# Self-Test: Dressing a Helical Binder for a Cupin's Strand Face

The target is a quercetin dioxygenase-like cupin family protein from Flavobacteriales. The binder is an 81-residue minibinder that lays three helices across the target's strands.

Target sequence: MEQIDVKIGEIGTKVLFETEHVKVWDLTLAPGEATKWHKHQMDYMFVVVKNGKVATEYINGEIENQDDEIGIVDFRKKDIPHRLVNNDNQEYKNIVVEFKATFSED

Starting binder sequence: QKYDFDLEKLAKAIKELVAGVKDVPGLVEKIIKSLKKNAKKHREAAKKNMEGIRLIFAVIAKALNPENYEAIMAEIEKILQ

Backbone model:
Amino acid sequence: MEQIDVKIGEIGTKVLFETEHVKVWDLTLAPGEATKWHKHQMDYMFVVVKNGKVATEYINGEIENQDDEIGIVDFRKKDIPHRLVNNDNQEYKNIVVEFKATFSED
Amino acid sequence: QKYDFDLEKLAKAIKELVAGVKDVPGLVEKIIKSLKKNAKKHREAAKKNMEGIRLIFAVIAKALNPENYEAIMAEIEKILQ
């Protein structure tokens, strides 16, 4: 079902920090901007630090819309490749934390 | 020593990400509440990843609300139980 034929890129804008336990990203999107298509190889969470109306677009065509409020923390499992799109009229920011304890290559 | 410098850089980066927020201690409270809700909903994920959660929230607490660091980390430990 999740056959990928897009170039897989990095999750966020910039790696802030990496240890044996976590990889931490700054994810910043201007209005209308999208991340690269990416695949999380481990479970992650994000912490919203600047709110926005965003959409997760999956490679299978599914779209998940959400209103990310500042201060929200949300856990996510590794999943098929996707990207995040800022559908708001203002800059969106979150911190993405990838948890290395759940890493797999599939 | 090098590890301490790397954490200081992360703390500075987090401070910059929240530049312009008027009530930073209030933001930290919202973040902790949201973590509590999410850890309850995703119990197995929170347990499996608790070292990573502990680390990142230690940095958030130190960067954004250092005066209450110990109280925040005690709350994090309760959440991760």
């Amino acid at each position: 079902m999740e056959q990928i034929d897009v170039k897989i890129g990095e999750i966020g804008t910039k790696v802030l920090f990496e240890t044996e336990h976590v990889k931490v990203w700054d994810l910043t999107l201007a209005p209308g901007e999208a991340t690269k298509w990416h695949k999380h190889q481990m479970d992650y969470m994000f912490v919203v630090v600047k709110n926005g109306k965003v959409a997760t677009e999956y490679i299978n065509g599914e779209i998940e819309n959400q209103d990310d409020e500042i201060g929200i923390v949300d856990f996510r499992k590794k999943d098929i490749p996707h990207r995040l799109v800022n559908n708001d009229n203002q800059e969106y920011k979150n911190i993405v934390v990838e948890f290395k304890a759940t890493f797999s290559e599939d | 020593q090098k590890y301490d410098f790397d954490l200081e850089k992360l703390a500075k980066a987090i401070k910059e990400l929240v530049a312009g927020v008027k009530d930073v201690p209030g933001l930290v409270e919202k973040i902790i509440k949201s973590l509590k809700k999410n850890a309850k909903k995703h119990r197995e994920a929170a347990k499996k990843n608790m070292e990573g959660i502990r680390l990142i929230f230690a940095v958030i607490a130190k960067a954004l609300n250092p005066e209450n660091y110990e109280a925040i980390m005690a709350e994090i430990e309760k959440i991760l139980q």

The site poses a mixed chemical problem. Target residues F17, V49, F75, I95, V97 and F99 offer greasy surface, which favors hydrophobic partners. Among them sit charged target residues such as D26, D43, E69 and K93, and strand backbone that can take hydrogen bonds. A binder has to cover the grease without stranding the charges.

Structures and changes in binding alike are computed here; nobody has measured them. Each round alters the current lead, which changes only when a variant is predicted to improve on it. Try to answer before reading on.

## Round 1: I14→L + F57→W

Is the I14→L + F57→W variant predicted to strengthen or weaken binding to the target?

Result: Predicted to weaken it, so the starting design stays the current lead. On helix 1, binder L14 still rests on target I95, as I14 did. On helix 3, binder F57 covers target M45, but W57 finds no steady partner. Binder V18 also loses target V49, and binder I56 loses target V24. Tryptophan's extra bulk may fit poorly here, though the paired substitutions can't be separated.

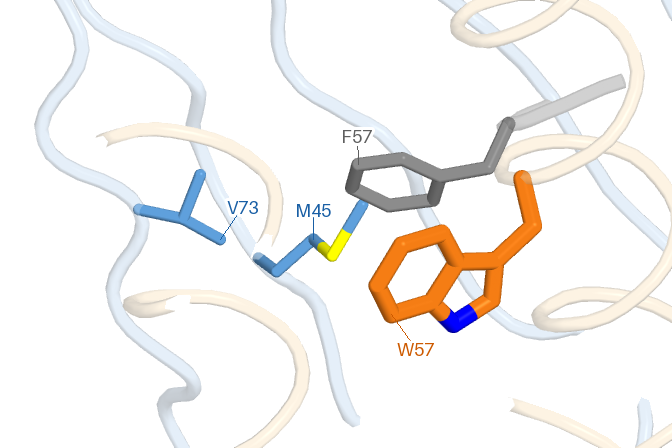
Close-up of F57→W near target residues M45 and V73, with the old side chain gray, the new one orange and the target's residues blue. Only one of the repeated predictions is pictured each time, with dashes for its possible hydrogen bonds; the discussion ignores those that don't recur across predictions.

## Round 2: N49→K

Could you give your best estimate of whether N49→K strengthens, weakens or preserves binding to the target?

Result: Weakens, by this estimate; the starting design remains the lead. Binder N49, on helix 3, sits against target F99. K49 keeps that contact, adds target F75 and T102, and forms a salt bridge with target D43. Meanwhile, binder N38 loses its hydrogen bond to the backbone of target F75, and binder H42 loses its packing on F75. The longer, charged side chain perhaps gains its new partners at its neighbors' expense.

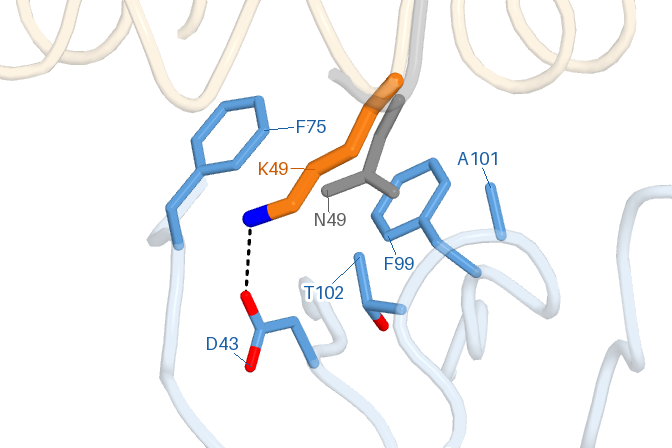
Close-up of N49→K with target residues D43, F75, F99, A101 and T102.

## Round 3: A45→M

Does the A45→M variant still hold onto the target as well as before?

Result: Yes, and even better, according to the model. This variant becomes the current lead. Binder A45, on helix 3, is too short to make a steady contact. M45 reaches target D43, F75, R76 and K77. A likely reason is size: the longer side chain covers surface that alanine leaves open.

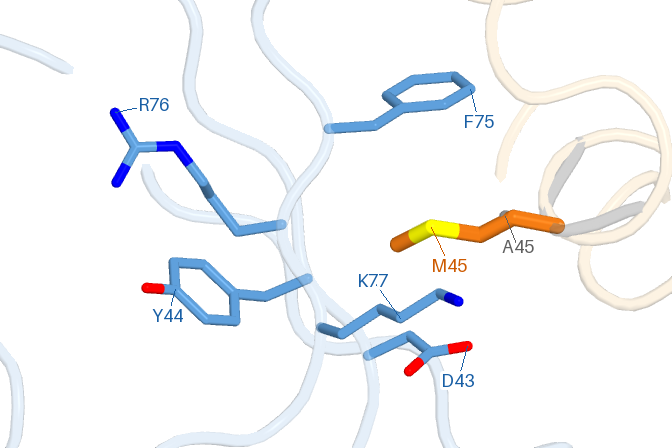
Close-up of A45→M with target residues D43, Y44, F75, R76 and K77.

## Round 4: L7→E + L35→Y

Would L7→E + L35→Y likely compromise the binder's hold on the target?

Result: Unlikely; the predicted hold stays about the same, and the lead is kept. On helix 1, binder E7 still lies against target F17, as L7 did. On helix 2, binder L35 packs on target F75, and Y35 covers both F75 and V73. Binder F57 gives up its own contact with V73. Tyrosine's aromatic ring plausibly replaces leucine's greasy cover, but the pair is tested only together.

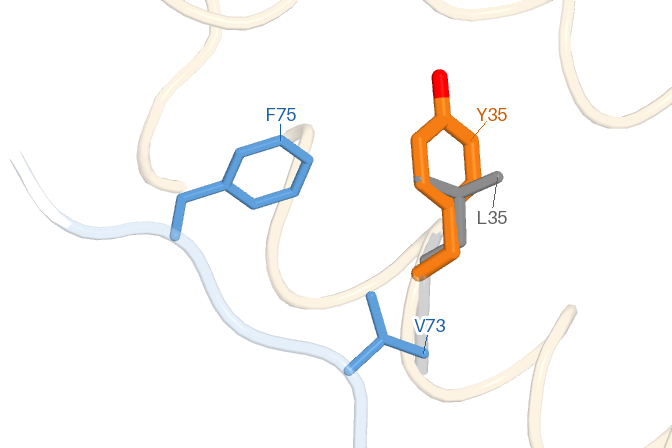
Close-up of L35→Y with target residues V73 and F75.

## Round 5: L35→N

We are deciding which designs to keep: should the L35→N variant bind the target worse than the current lead?

Result: Yes, far worse by prediction, so the lead is unchanged. Leucine at this helix 2 position packs on target F75. With N35, the model settles on no reliable placement of the binder, so there are no new contacts to interpret. Asparagine is smaller and more polar than leucine, which probably suits the greasy surface of F75 badly.

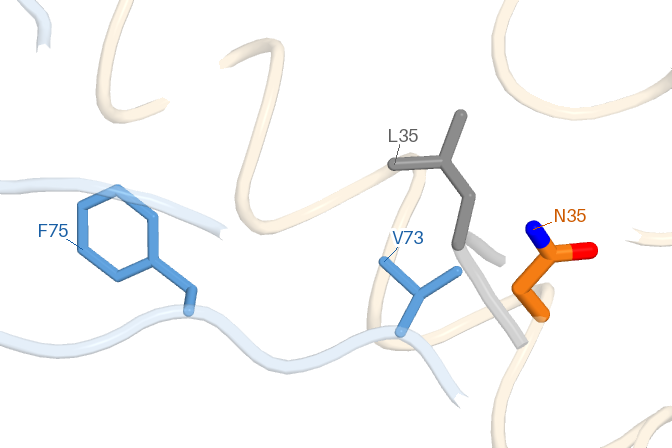
Close-up of L35→N with target residues V73 and F75.

## Round 6: L27→K + N49→F

Evaluate L27→K + N49→F: better binder, worse binder, or equivalent?

Result: Much the worse binder, by prediction; the lead stays. In the lead, binder L27 on helix 2 packs on target I70, and binder N49 on helix 3 packs on target F99. The variant gives no dependable pose, so its contacts can't be read. One substitution puts a charge where a greasy side chain was, and the other puts a bulky ring where a small polar one was. Either or both could be at fault.

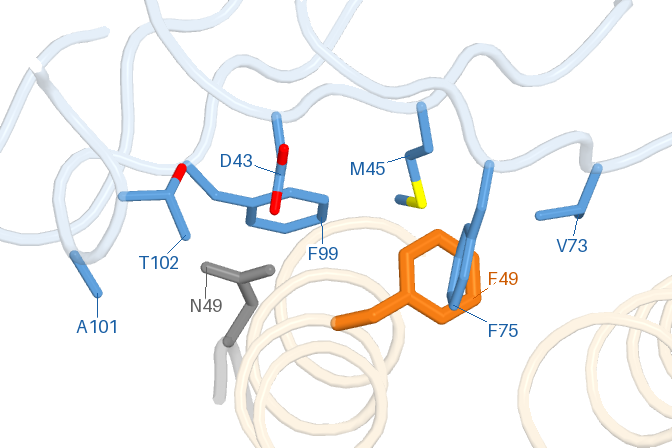
Close-up of N49→F, laid onto the earlier design's pose, with target residues D43, M45, V73, F75, F99, A101 and T102.

## Round 7: I31→L + E51→K

Is the I31→L + E51→K variant predicted to strengthen or weaken binding?

Result: Predicted to weaken it greatly, leaving the lead in place. Yet binder L31, on helix 2, still packs on target V47 and G71, and binder K51, on helix 3, still packs on target H21. The only listed loss is binder F57's contact with target V73. These contacts don't explain so large a drop, and the pair doesn't show which substitution matters.

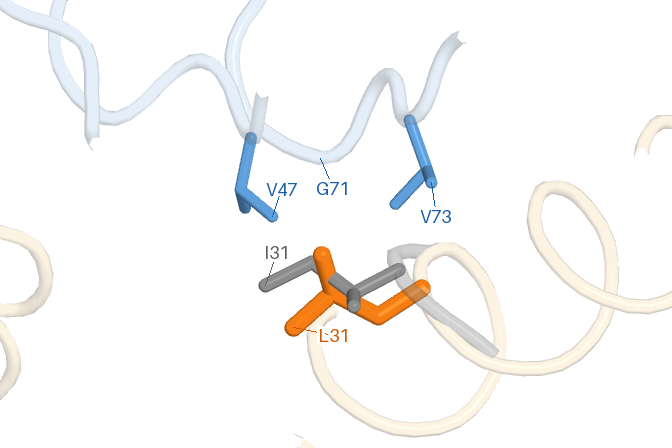
Close-up of I31→L with target residues V47, G71 and V73.

## Round 8: L17→E

What is your best estimate: does L17→E strengthen, weaken or preserve binding to the target?

Result: Strengthens, by this estimate, and the variant becomes the current lead. On helix 1, binder L17 packs on target K93 and I95. E17 forms a salt bridge with K93 and touches target L16, but also sits near the like charge of target D26. Nearby, binder I14 and V59 gain target F17, while binder L10 and A13 lose L16. The charge pair with K93 may help, but the shifted neighbors leave the cause uncertain.

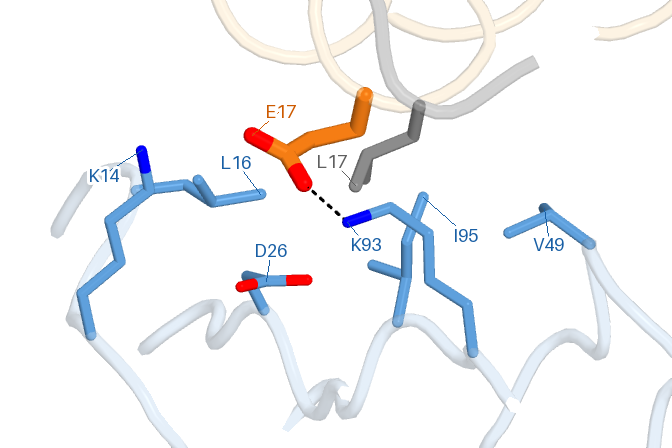
Close-up of L17→E with target residues K14, L16, D26, V49, K93 and I95.

## Round 9: L10→V

Does the L10→V variant hold onto the target as well as before?

Result: Yes, just as well, the model predicts; the lead is retained. Binder L10, on helix 1, packs on target F17, and the shorter V10 does too. Binder F5 also picks up target T19. Both side chains are hydrophobic, which probably suffices against F17.

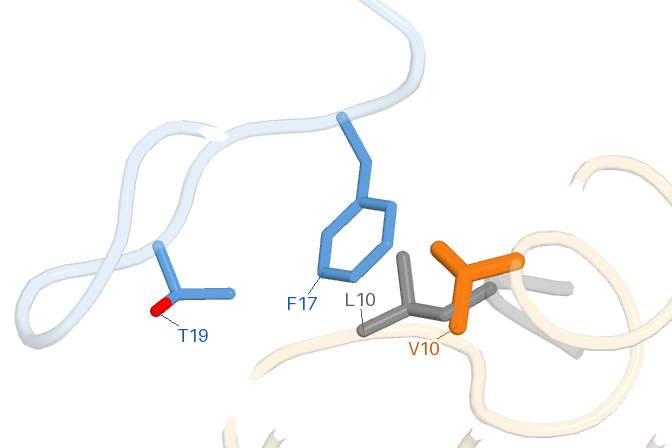
Close-up of L10→V with target residues F17 and T19.

## Round 10: V18→F + L55→E

Would V18→F + L55→E likely compromise the binder's hold on the target?

Result: Unlikely; the hold is predicted to tighten, and this variant becomes the current lead. On helix 1, binder F18 packs on target V49, as V18 did, but with a larger ring. On helix 3, binder E55 keeps L55's contacts with target T19 and H21 and adds a hydrogen bond to T19. Binder Y3 gains a hydrogen bond to target E18. More greasy cover and a new polar link are both plausible contributors; the pair can't divide the credit.

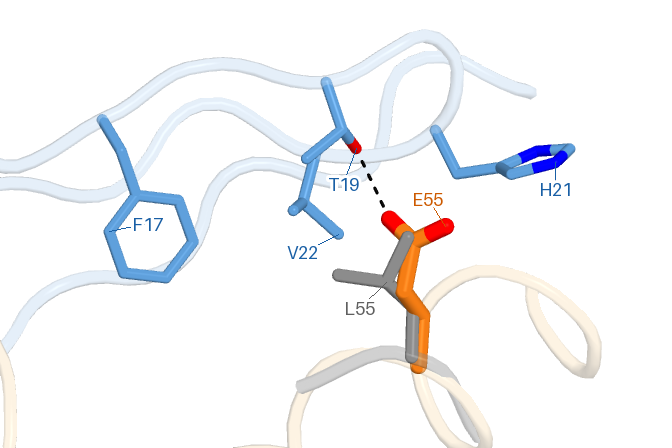
Close-up of L55→E with target residues F17, T19, H21 and V22.

## Round 11: L27→Y

Should the L27→Y variant bind the target worse than the current lead?

Result: No, about the same by prediction, so the lead stays. Binder Y27, on helix 2, keeps L27's packing on target I70, adds G71, and hydrogen-bonds to the backbone of target V48. Elsewhere, binder I14 loses target I95 and binder K30 loses its packing on target E69. Gains and losses may roughly cancel.

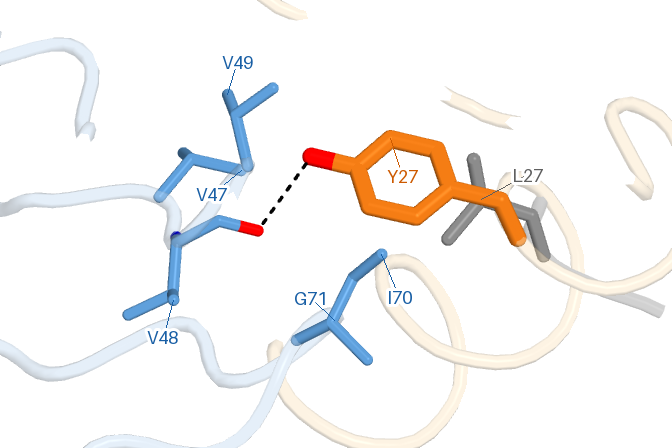
Close-up of L27→Y with target residues V47, V48, V49, I70 and G71.

## Round 12: F57→L

Evaluate F57→L: better binder, worse binder, or equivalent?

Result: Equivalent, by prediction; the lead is kept. Binder F57, on helix 3, packs on target M45 and V73, whereas the smaller L57 makes only glancing contact with M45. Binder I56 gains target V24 but loses M45, and binder K30 gains target G71. Those nearby gains may offset the lost ring.

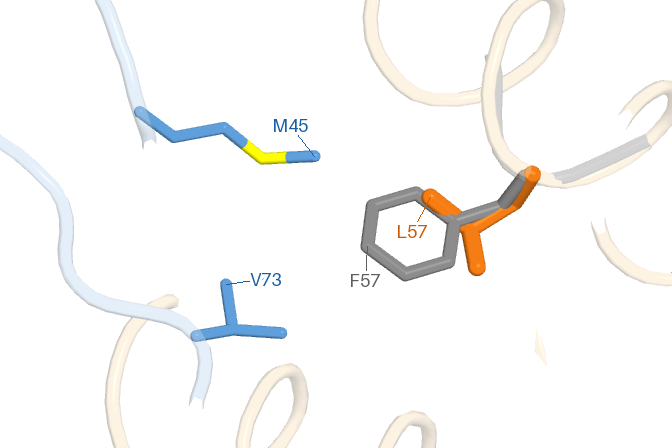
Close-up of F57→L with target residues M45 and V73.

## Round 13: Q1→S

Is the Q1→S variant predicted to strengthen or weaken binding?

Result: Neither; predicted binding stays about the same, and so does the lead. Binder Q1, in the loop at the chain's start, has no steady target contact. S1 only grazes target E20. With so little contact either way, a small effect is unsurprising.

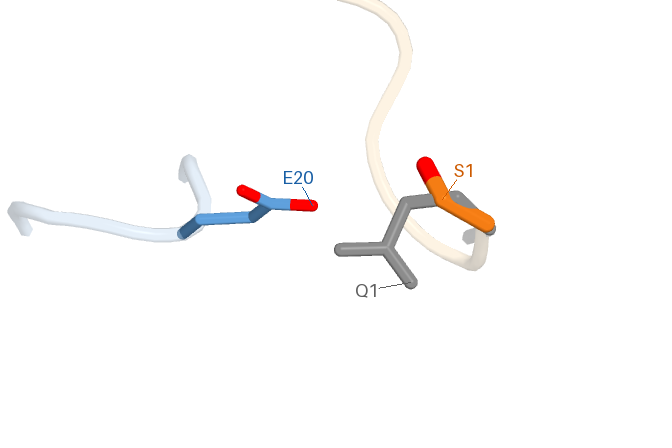
Close-up of Q1→S with target residue E20.

## Round 14: E17→L

Would you estimate that E17→L strengthens, weakens or preserves binding to the target?

Result: Preserves it, by this estimate; the lead keeps E17. Binder L17 retains packing on target I95 but gives up the salt bridge with K93 and the contacts with L16 and D26. It also removes the like charge near D26. Losing an attraction and a repulsion together may leave little net change in this background.

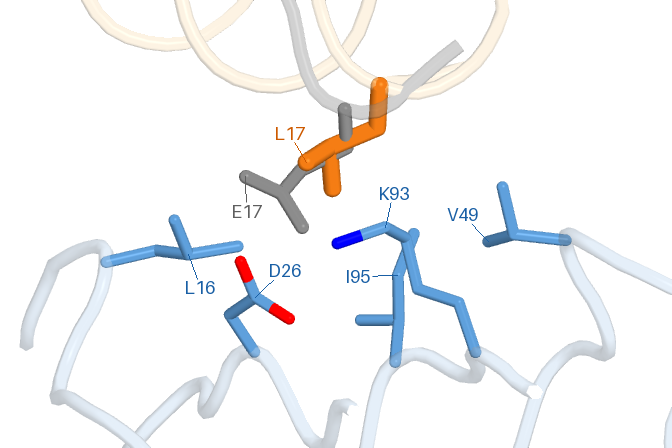
Close-up of E17→L with target residues L16, D26, V49, K93 and I95.

## Round 15: M45→H

Does the M45→H variant still hold onto the target as well as before?

Result: Yes, just as well, by prediction, and M45 stays in the lead. Binder H45 keeps target D43 and F75, adds F99, and hydrogen-bonds to the backbone of target Y44 and R76. It loses packing on R76 and K77, and binder N49 loses its hydrogen bond to D43. New polar links may compensate for the lost cover.

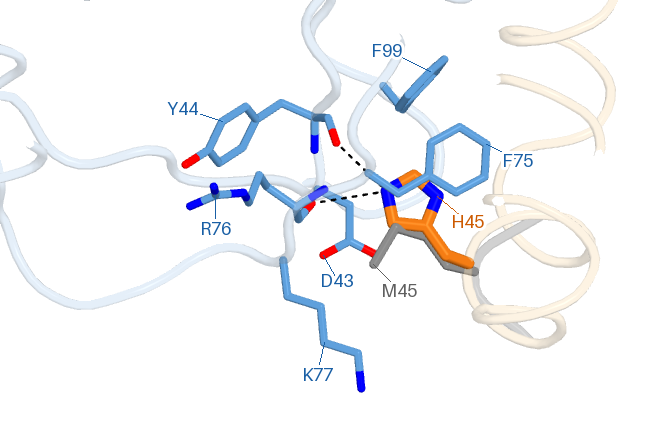
Close-up of M45→H with target residues D43, Y44, F75, R76, K77 and F99.

## Round 16: L27→A

Would L27→A likely compromise the binder's hold on the target?

Result: Unlikely; the predicted hold stays about the same, with no change of lead. Binder A27 still packs on target I70 despite its smaller size. Binder K30 loses its salt bridge with target E69 and its hydrogen bond to the backbone of I70, while binder I31 gains target V73. The contacts don't fully explain why such losses cost so little.

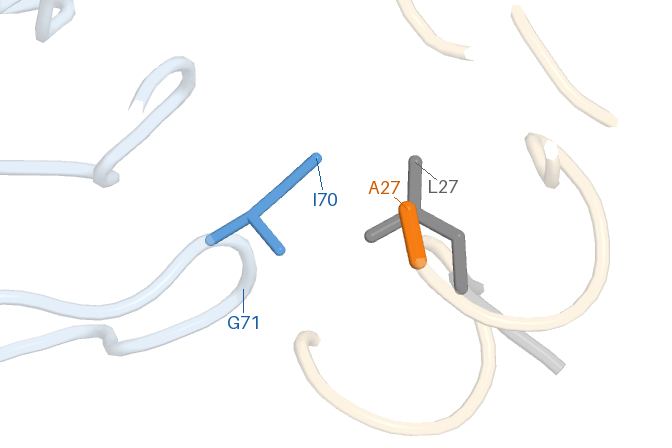
Close-up of L27→A with target residues I70 and G71.

## Round 17: E17→N

Should the E17→N variant bind the target worse than the current lead?

Result: No, about the same by prediction, so the lead stands. Binder N17 keeps target L16 and D26 and gains a hydrogen bond to D26, but loses the salt bridge with K93 and packing on I95. Neutral asparagine also avoids E17's like charge beside D26, which may balance the loss.

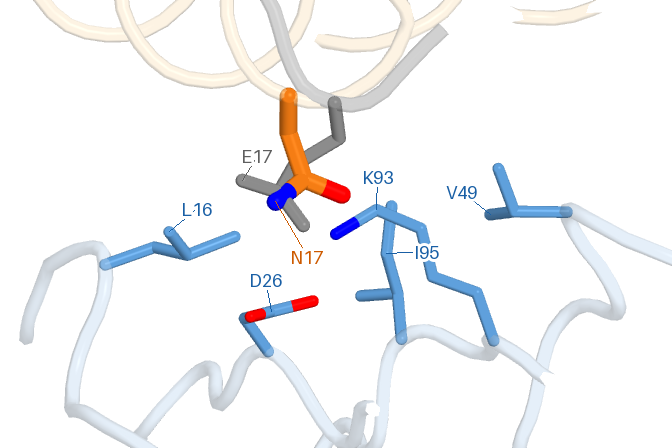
Close-up of E17→N with target residues L16, D26, V49, K93 and I95.

## The Design That Remains

The overall best is the round 10 design, carrying A45→M, L17→E, V18→F and L55→E. It is predicted to bind far better than the start, with a confidently modelled interface.

Final binder sequence: QKYDFDLEKLAKAIKEEFAGVKDVPGLVEKIIKSLKKNAKKHREMAKKNMEGIREIFAVIAKALNPENYEAIMAEIEKILQ

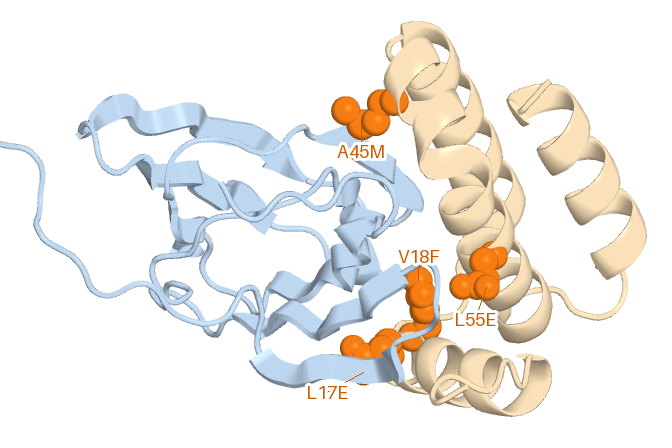
The whole final complex, with the target pale blue, the binder pale orange, and the side chains that differ from the start shown as orange spheres.

## What This Target Wants from a Binder

The predictions favor a greasy core with polar contacts around it. Binder position 35 gives the clearest lesson: facing target F75, it needs substantial hydrophobic or aromatic cover. Leucine serves, tyrosine is tolerated alongside L7→E, and asparagine is strongly disfavored. Position 10 needs a hydrophobic side chain against target F17, and valine does as well as leucine.

Position 45 rewards reach. Methionine improves on alanine, and histidine matches methionine through a different set of contacts. At position 18, phenylalanine over target V49 belongs to a favorable pair with E55, so its own share is unknown.

Position 17 depends on its surroundings. Glutamate beats leucine in an earlier lead, yet leucine and asparagine both match it later. The salt bridge with target K93 is therefore an option, not a proven requirement.

Position 27 accepts leucine, tyrosine or alanine; lysine is tried only beside N49→F, in a pair that fares very badly. At position 49, lysine is disfavored even though it pairs with target D43, so a new salt bridge doesn't guarantee a gain. Position 57 tolerates leucine, while tryptophan is doubtful because it is tested only with I14→L. Changing I31 and E51 together is best avoided, though the culprit is unknown.

Binder S34 and N38 hydrogen-bond to the target's strand backbone in the final model. Neither is tested by substitution, so keeping them is a cautious choice, not a demonstrated need.